# Side-chain replacements in a minibinder for an archaeal methylase domain

The target is a tetrapyrrole methylase domain-containing protein from Archaeoglobales, and the sequence here may be one domain of it. Its site spans several strands and the neighboring helices and loops, mixing nonpolar side chains with charged ones.

Target sequence: MLHVVGVGICRGHITERAKRLIEEAEIVYGSKRALELIGEYVKGESRVLRRFDECIRAEVEREAEKANVVVASTGDPMVAGLGKLFGGEVEPGISSVQVALARLGVDLCEVAVVDAHAKRFDRLDLLNRHLLILADRKFDLSIFGHRRVVVLENLCSEDERMLYGLADEMRLKSDYSIVFVRR

Starting minibinder, 92 residues: MKYLLVYDRRERVLKAFEVNKETGELIPLPNGVKIPEDKEEEVLKKLEKIADKDSFPSFIVFHPDSKEEVEEVIESLKKEGFEVVPNGKLKI

All structures and outcomes here are computed rather than measured, with each change judged by how a structure prediction model rates the interface. Each trial applies script-chosen replacements to the incumbent, the best binder so far. They come in pairs, so neither partner can take sole credit or blame.

## Trial 1: valine 61 to leucine, isoleucine 92 to histidine

What do a longer strand residue and a more polar chain end do? The calculation strongly disfavors them. Binder Val61 originally rests on target Tyr164, and Ile92 on target Arg103, Glu160 and Met162. The variant cannot be placed reliably, but histidine may suit the methionine less well, or leucine may fit the tyrosine poorly.

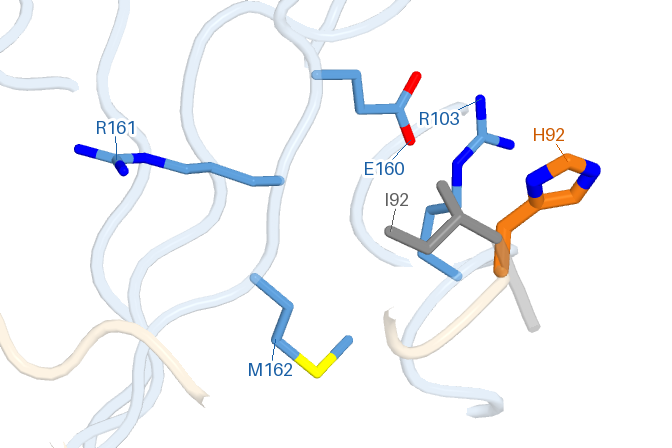
Isoleucine 92 to histidine near target Arg103, Glu160 and Met162, with the old side chain gray, the new one orange and target residues blue. Throughout, dashed lines are the polar contacts of just the one model drawn; a bond that most other predictions lack is treated as absent in the text.

## Trial 2: arginine 10 to glutamine, proline 57 to alanine

Do glutamine and alanine suit these loops? By the model, this design is less likely to bind. In the incumbent, Arg10 hydrogen-bonds to the backbone of target Ala102, while Pro57 lies against target Gly105 and Val106. The new pose is uncertain; glutamine's shorter reach or alanine's smaller surface could be responsible.

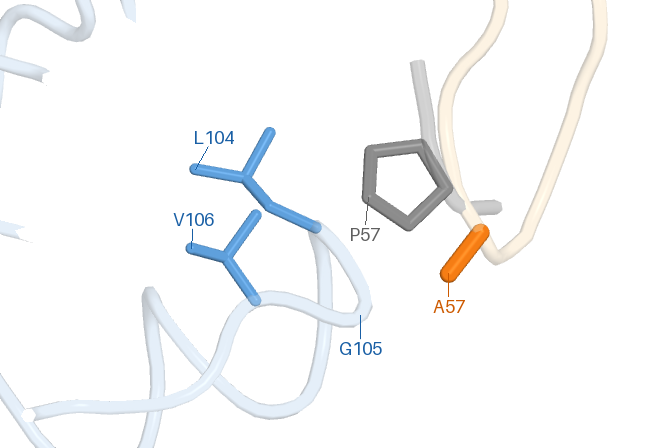
Proline 57 to alanine beside target Leu104, Gly105 and Val106.

## Trial 3: proline 57 to threonine, leucine 90 to isoleucine

How do beta-branched side chains fare in the loops? They are heavily disfavored by the calculation. Binder Leu90 had touched target Met162, and Pro57 the target's Gly105 and Val106, but no dependable arrangement now emerges. Branching next to the backbone may alter either loop's shape.

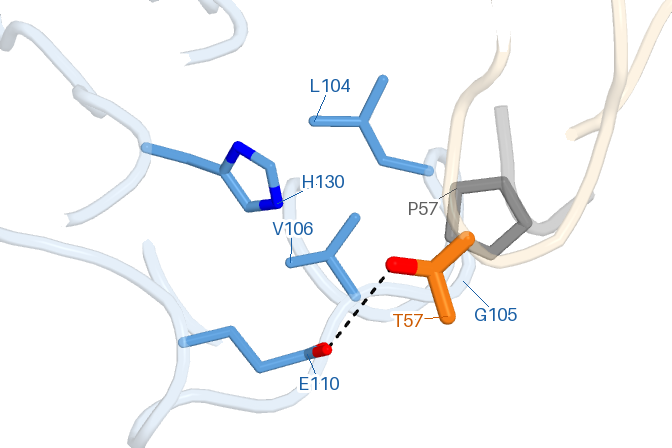
Proline 57 to threonine near target Gly105, Val106 and His130.

## Trial 4: glutamate 25 to tyrosine, aspartate 54 to glutamine

What if two acids become neutral? Binding becomes much less likely, by the model. The binder's strand residue Glu25 forms a salt bridge with target Arg161, and its loop residue Asp54 pairs with target Arg148 and hydrogen-bonds to Tyr164. Neutral replacements cannot form salt bridges, which may explain why the variant finds no clear position.

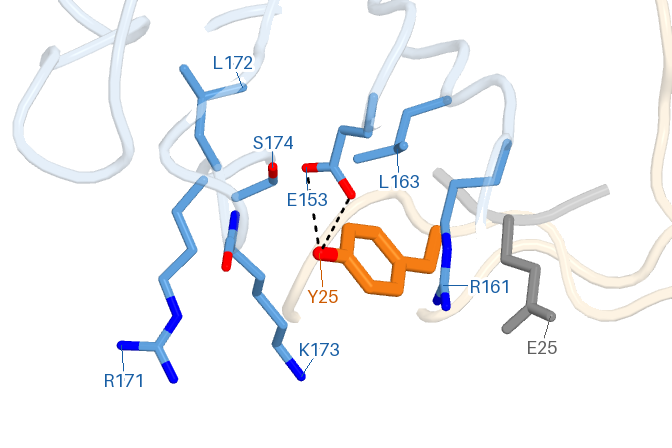
Glutamate 25 to tyrosine near target Arg161, Leu163 and Lys173.

## Trial 5: glutamate 25 to aspartate, aspartate 54 to glutamate

What if those acids keep their charge and trade lengths? The calculation again strongly disfavors the result, leaving its contacts unresolved. The carboxylates that met target Arg161 and Arg148 now sit on a shorter and a longer arm respectively, suggesting that reach matters for at least one.

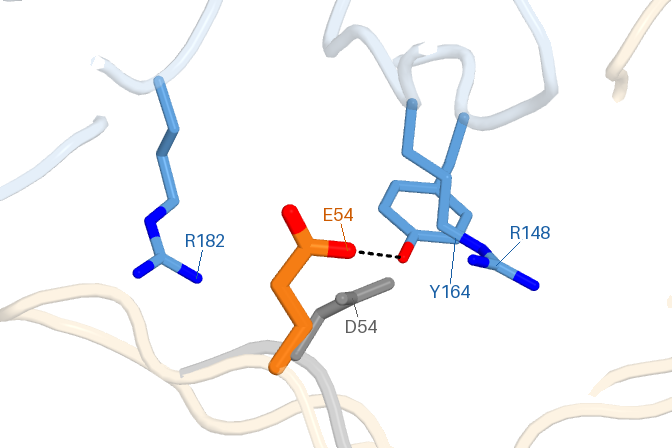
Aspartate 54 to glutamate beside target Arg148, Tyr164 and Arg182.

## Trial 6: histidine 63 to proline, glycine 88 to proline

What comes of adding two loop prolines? The design is more likely to bind, by the model, and becomes the incumbent. Binder His63 had leaned on target Arg148 and Tyr164, hydrogen-bonding to the latter, whereas neither proline steadily touches the target.

Elsewhere, binder Leu26 gains a backbone hydrogen bond with target Met162, and Glu25 settles against target Arg161 and Leu163. Hydrogen bonds to the backbone of target Ala102 and Arg103 disappear, as does packing on Gly105. Proline restricts the backbone, so the benefit may come indirectly from stiffer loops.

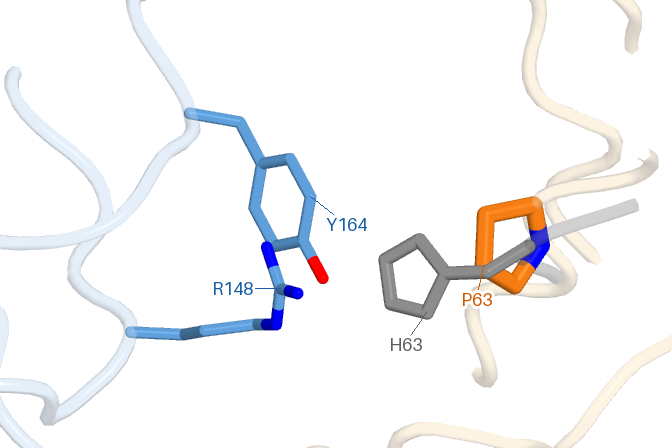
Histidine 63 to proline near target Arg148 and Tyr164.

## Trial 7: valine 61 to glutamate, isoleucine 92 to phenylalanine

Is there room for an acid in the strand and a terminal ring? The pair is sharply disfavored by the calculation. The incumbent's Val61 and Ile92 cover target Tyr164 and Met162 respectively. With no trustworthy new pose, a partly buried charge and an ill-fitting ring are both plausible causes.

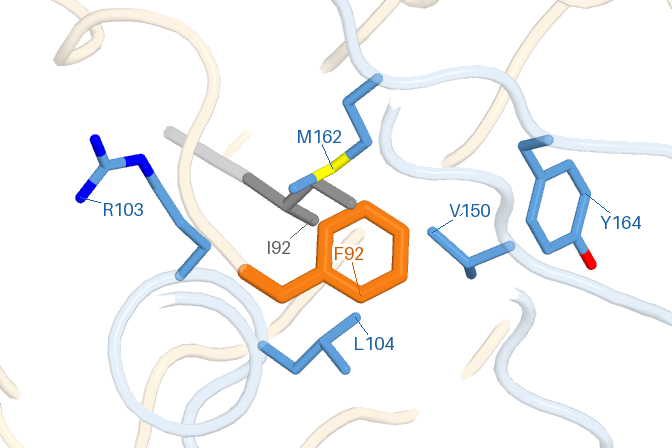
Isoleucine 92 to phenylalanine near target Arg103, Leu104 and Met162.

## Trial 8: leucine 26 to glycine, aspartate 54 to glutamate

How does removing one side chain and lengthening another turn out? The model finds binding far less likely and cannot settle on a placement. Binder Leu26 had packed against target Met162 and Tyr164; glycine removes that surface and may loosen the strand. Glutamate, meanwhile, may misplace the carboxylate that engaged target Arg148, Arg182 and Tyr164.

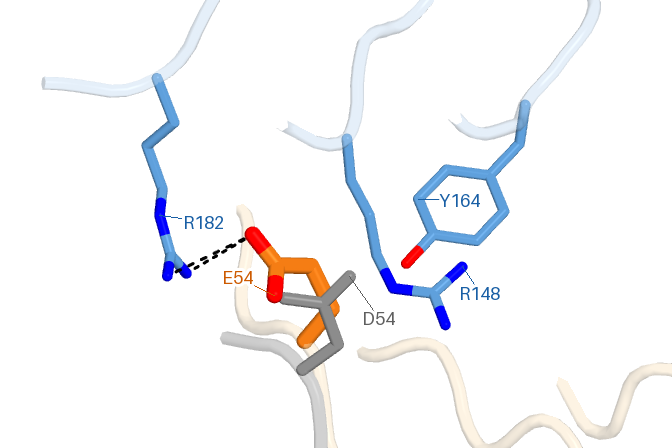
Aspartate 54 to glutamate with target Arg148, Tyr164 and Arg182.

## Trial 9: valine 19 to tyrosine, glutamate 25 to phenylalanine

Do aromatic rings suit these strands? The calculation disfavors them by a wide margin. Binder Val19 only grazes target Tyr164, while Glu25 lies along target Leu163 and pairs with Arg161. The variant's contacts are uncertain, but phenylalanine forfeits the salt bridge, and either ring could crowd its neighbors.

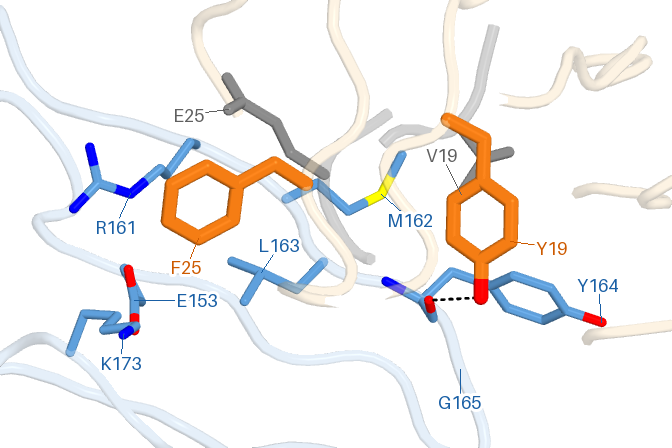
Glutamate 25 to phenylalanine and valine 19 to tyrosine near target Arg161, Leu163 and Tyr164.

## Trial 10: glutamate 25 to valine, leucine 26 to isoleucine

What about two residues common in strands? They leave the design much less likely to bind, by the model, with no convincing pose. Valine cannot reproduce the salt bridge to target Arg161, and isoleucine reshapes the surface that met Met162 and Tyr164. Strand preference alone appears insufficient.

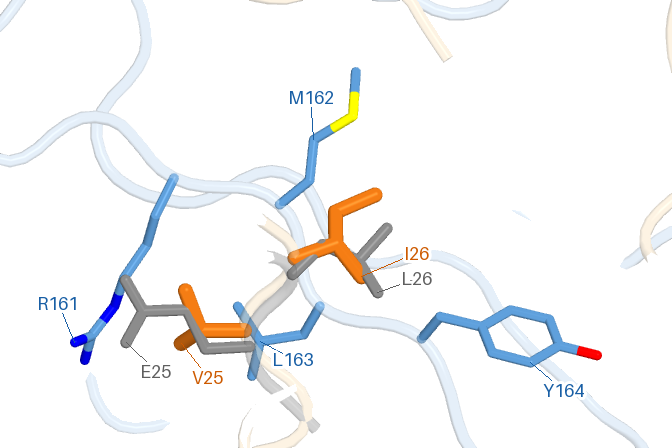
Leucine 26 to isoleucine and glutamate 25 to valine beside target Arg161 through Tyr164.

## Trial 11: threonine 23 to tyrosine, proline 57 to isoleucine

Does extra bulk in the loops help? It is strongly disfavored by the calculation. The incumbent's Thr23 brushes target Arg161, Leu163, Met170 and Lys173, and its Pro57 sits against target Val106, His130 and Phe180. Larger residues may not fit, though the predicted complex is too uncertain to tell.

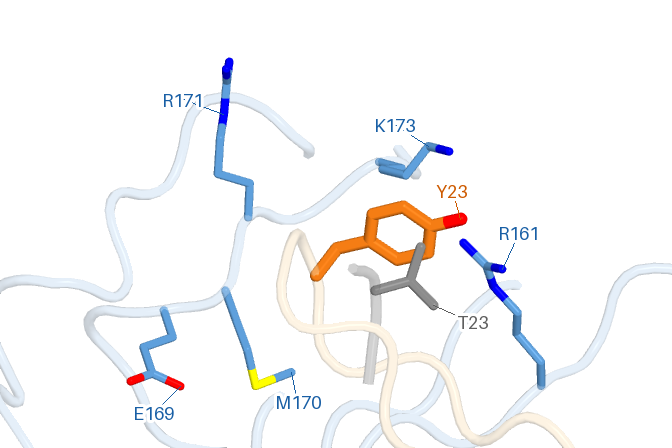
Threonine 23 to tyrosine near target Arg161, Met170 and Lys173.

## Trial 12: proline 57 to lysine, valine 61 to isoleucine

How do a loop lysine and a slightly larger strand residue fare? The calculation strongly favors them, and both enter the incumbent. Binder Lys57 contacts target Gly105 in place of proline's partners, while Ile61 keeps valine's contact with target Tyr164.

The binder also shifts. Its Met1 reaches target Tyr164, Gly165 and Leu166, while the Glu25 packing and Leu26 backbone bond gained in trial 6 are lost. Simply removing proline seems an incomplete explanation, since alanine, threonine and isoleucine there all belonged to losing pairs. Lysine's flexible chain, or added bulk with valine's branching at position 61, may suit the new pose.

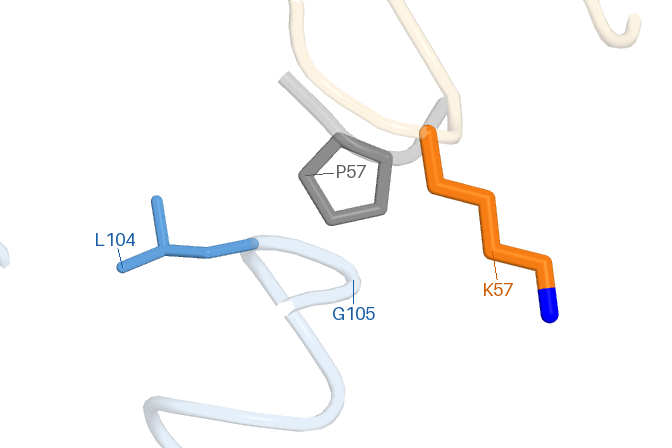
Proline 57 to lysine near target Leu104 and Gly105, with the old binder laid onto the new pose.

## Trial 13: leucine 26 to methionine, lysine 89 to glycine

What follows from a strand methionine and a loop glycine? Binding is more likely, by the model, and both replacements carry forward. Where binder Leu26 had only skimmed target Met162 and Tyr164, Met26 nestles against Met162, perhaps because an unbranched chain reaches it more easily. Position 89 has no lasting target contact before or after, though it could contribute indirectly. Binder Ile92 loses touch with target Glu160.

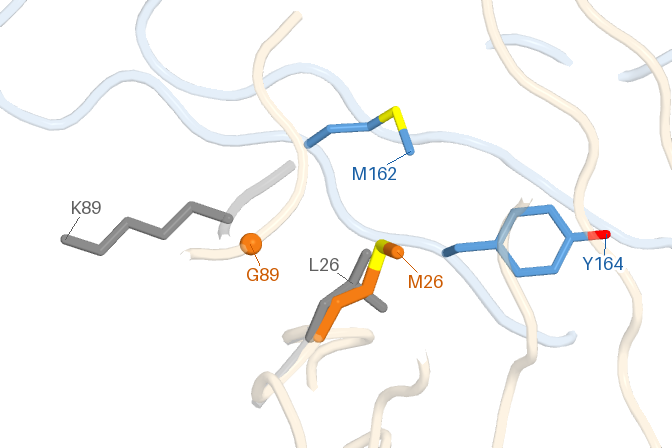
Leucine 26 to methionine and lysine 89 to glycine, with target Met162 and Tyr164.

## Trial 14: leucine 4 to arginine, lysine 53 to glutamate

What happens when one charge is added and another reversed? The design is heavily disfavored by the calculation. On the binder's first strand, Arg4 still meets target Tyr164, and loop position 53 still grazes target Arg148. Binder Lys2 gains a salt bridge with target Glu169, but Met1 loses its hold on target Tyr164, Leu166 and Glu169. That loss, or an acid near the binder's own Asp52 and Asp54, may be the cost.

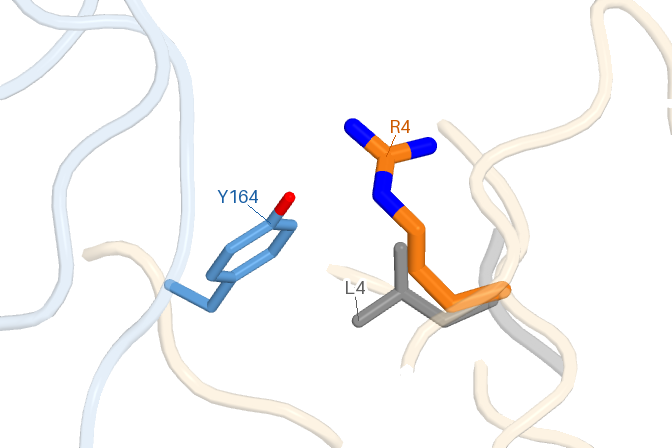
Leucine 4 to arginine beside target Tyr164.

## Trial 15: leucine 4 to arginine, phenylalanine 56 to asparagine

Does the same arginine behave differently alongside a loop asparagine? This variant is also far less likely to bind, by the model, and its position is unresolved. Binder Phe56 had covered target Leu104, Val150 and Phe180. Small, polar asparagine is probably a poor match for that nonpolar patch, and arginine again puts charge where leucine met target Tyr164.

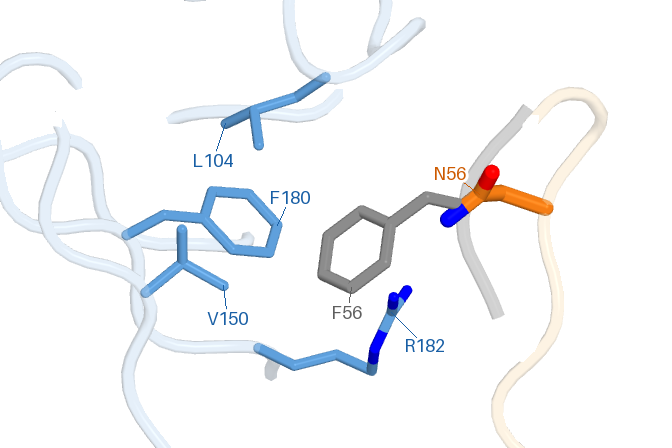
Phenylalanine 56 to asparagine near target Leu104, Val150 and Phe180, with the variant laid onto the earlier design's pose.

## Trial 16: glutamate 42 to valine, aspartate 65 to serine

What does removing a helix acid and a loop acid do? The design is about as likely to bind, by the model, so the incumbent stays. Neither position steadily contacts the target in either version, which fits the lack of change.

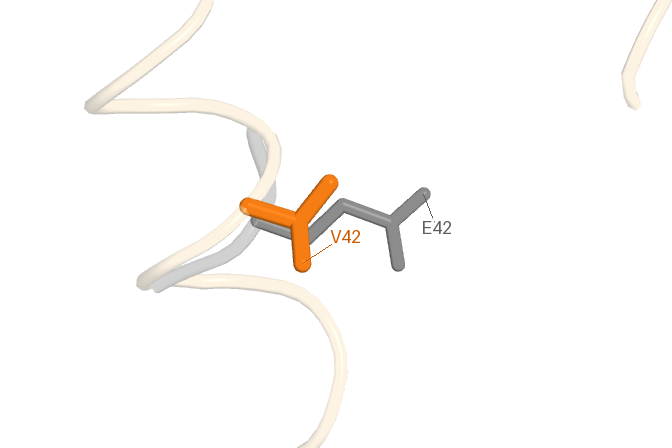
Glutamate 42 to valine, with no target residue close enough to draw.

## Trial 17: aspartate 52 to glutamine, aspartate 54 to tyrosine

Can an amide and a ring stand in for two loop acids? The calculation disfavors the exchange. Binder Gln52 keeps the backbone hydrogen bond to target Arg148. Tyr54 spreads over target Arg148, Val150, Tyr164 and Arg182, but gives up aspartate's hydrogen bond to Tyr164 and salt bridge with Arg182.

Binder Glu22 also switches its salt bridge from target Lys173 to Arg171, and Met1 loses its backbone bond to target Glu169. The added packing apparently does not repay the lost polar contacts.

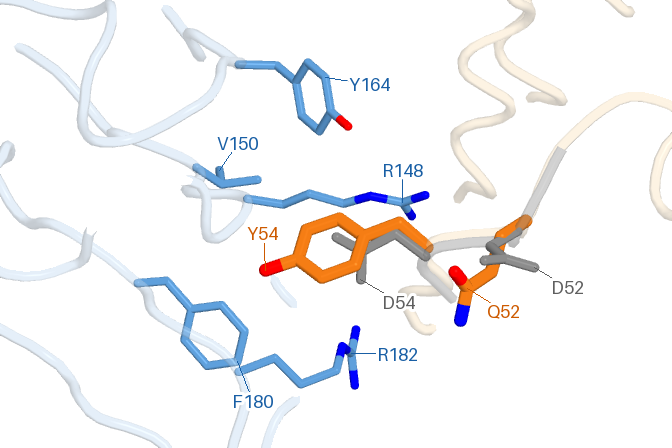
Aspartate 54 to tyrosine and aspartate 52 to glutamine near target Arg148, Val150, Tyr164 and Arg182.

## The resulting design

The best design overall comes from trial 13 and carries six replacements: Met26, Lys57, Ile61, Pro63, Pro88 and Gly89. The calculation strongly favors it over the start, and its interface is predicted with confidence.

Final sequence: MKYLLVYDRRERVLKAFEVNKETGEMIPLPNGVKIPEDKEEEVLKKLEKIADKDSFKSFIIFPPDSKEEVEEVIESLKKEGFEVVPNPGLKI

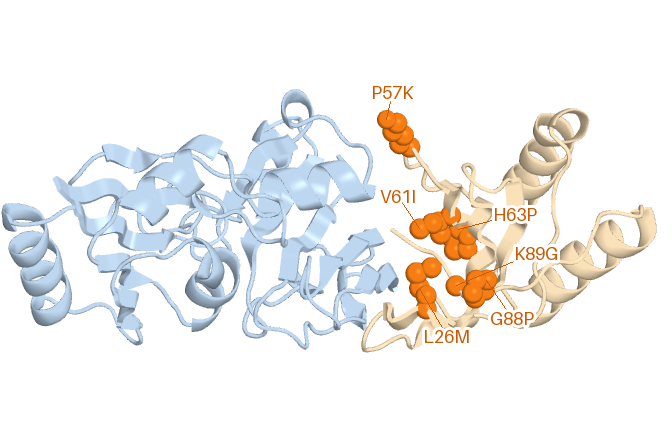
The whole final complex, with the target pale blue, the binder pale orange and side chains that differ from the start as orange spheres.

## What this target wants from a binder

The predictions favor nonpolar cover for the target's strands. Binder Met1, Leu4 and Ile61 surround target Tyr164; binder Met26, Phe59 and Ile92 meet target Met162; and the binder's aromatic Phe56 covers target Leu104, Val150 and Phe180.

Around that center, they favor acids of the proper reach: binder Glu25 for target Arg161, Asp54 for target Arg182 and Tyr164, and Glu22 for target Lys173. Backbone hydrogen bonds join binder Gly24 to target Tyr164 and binder Glu22 to target Arg171. Lysine at binder position 57 and prolines at 63 and 88 belong to favored pairs, though their separate contributions are unknown.

The predictions argue against resizing or neutralizing the acids at binder positions 25 and 54, placing charged or polar side chains at 4, 56, 61 or 92, and stripping the side chain from 26. Since each warning rests on paired replacements, it is a guide rather than a proven rule for any single position.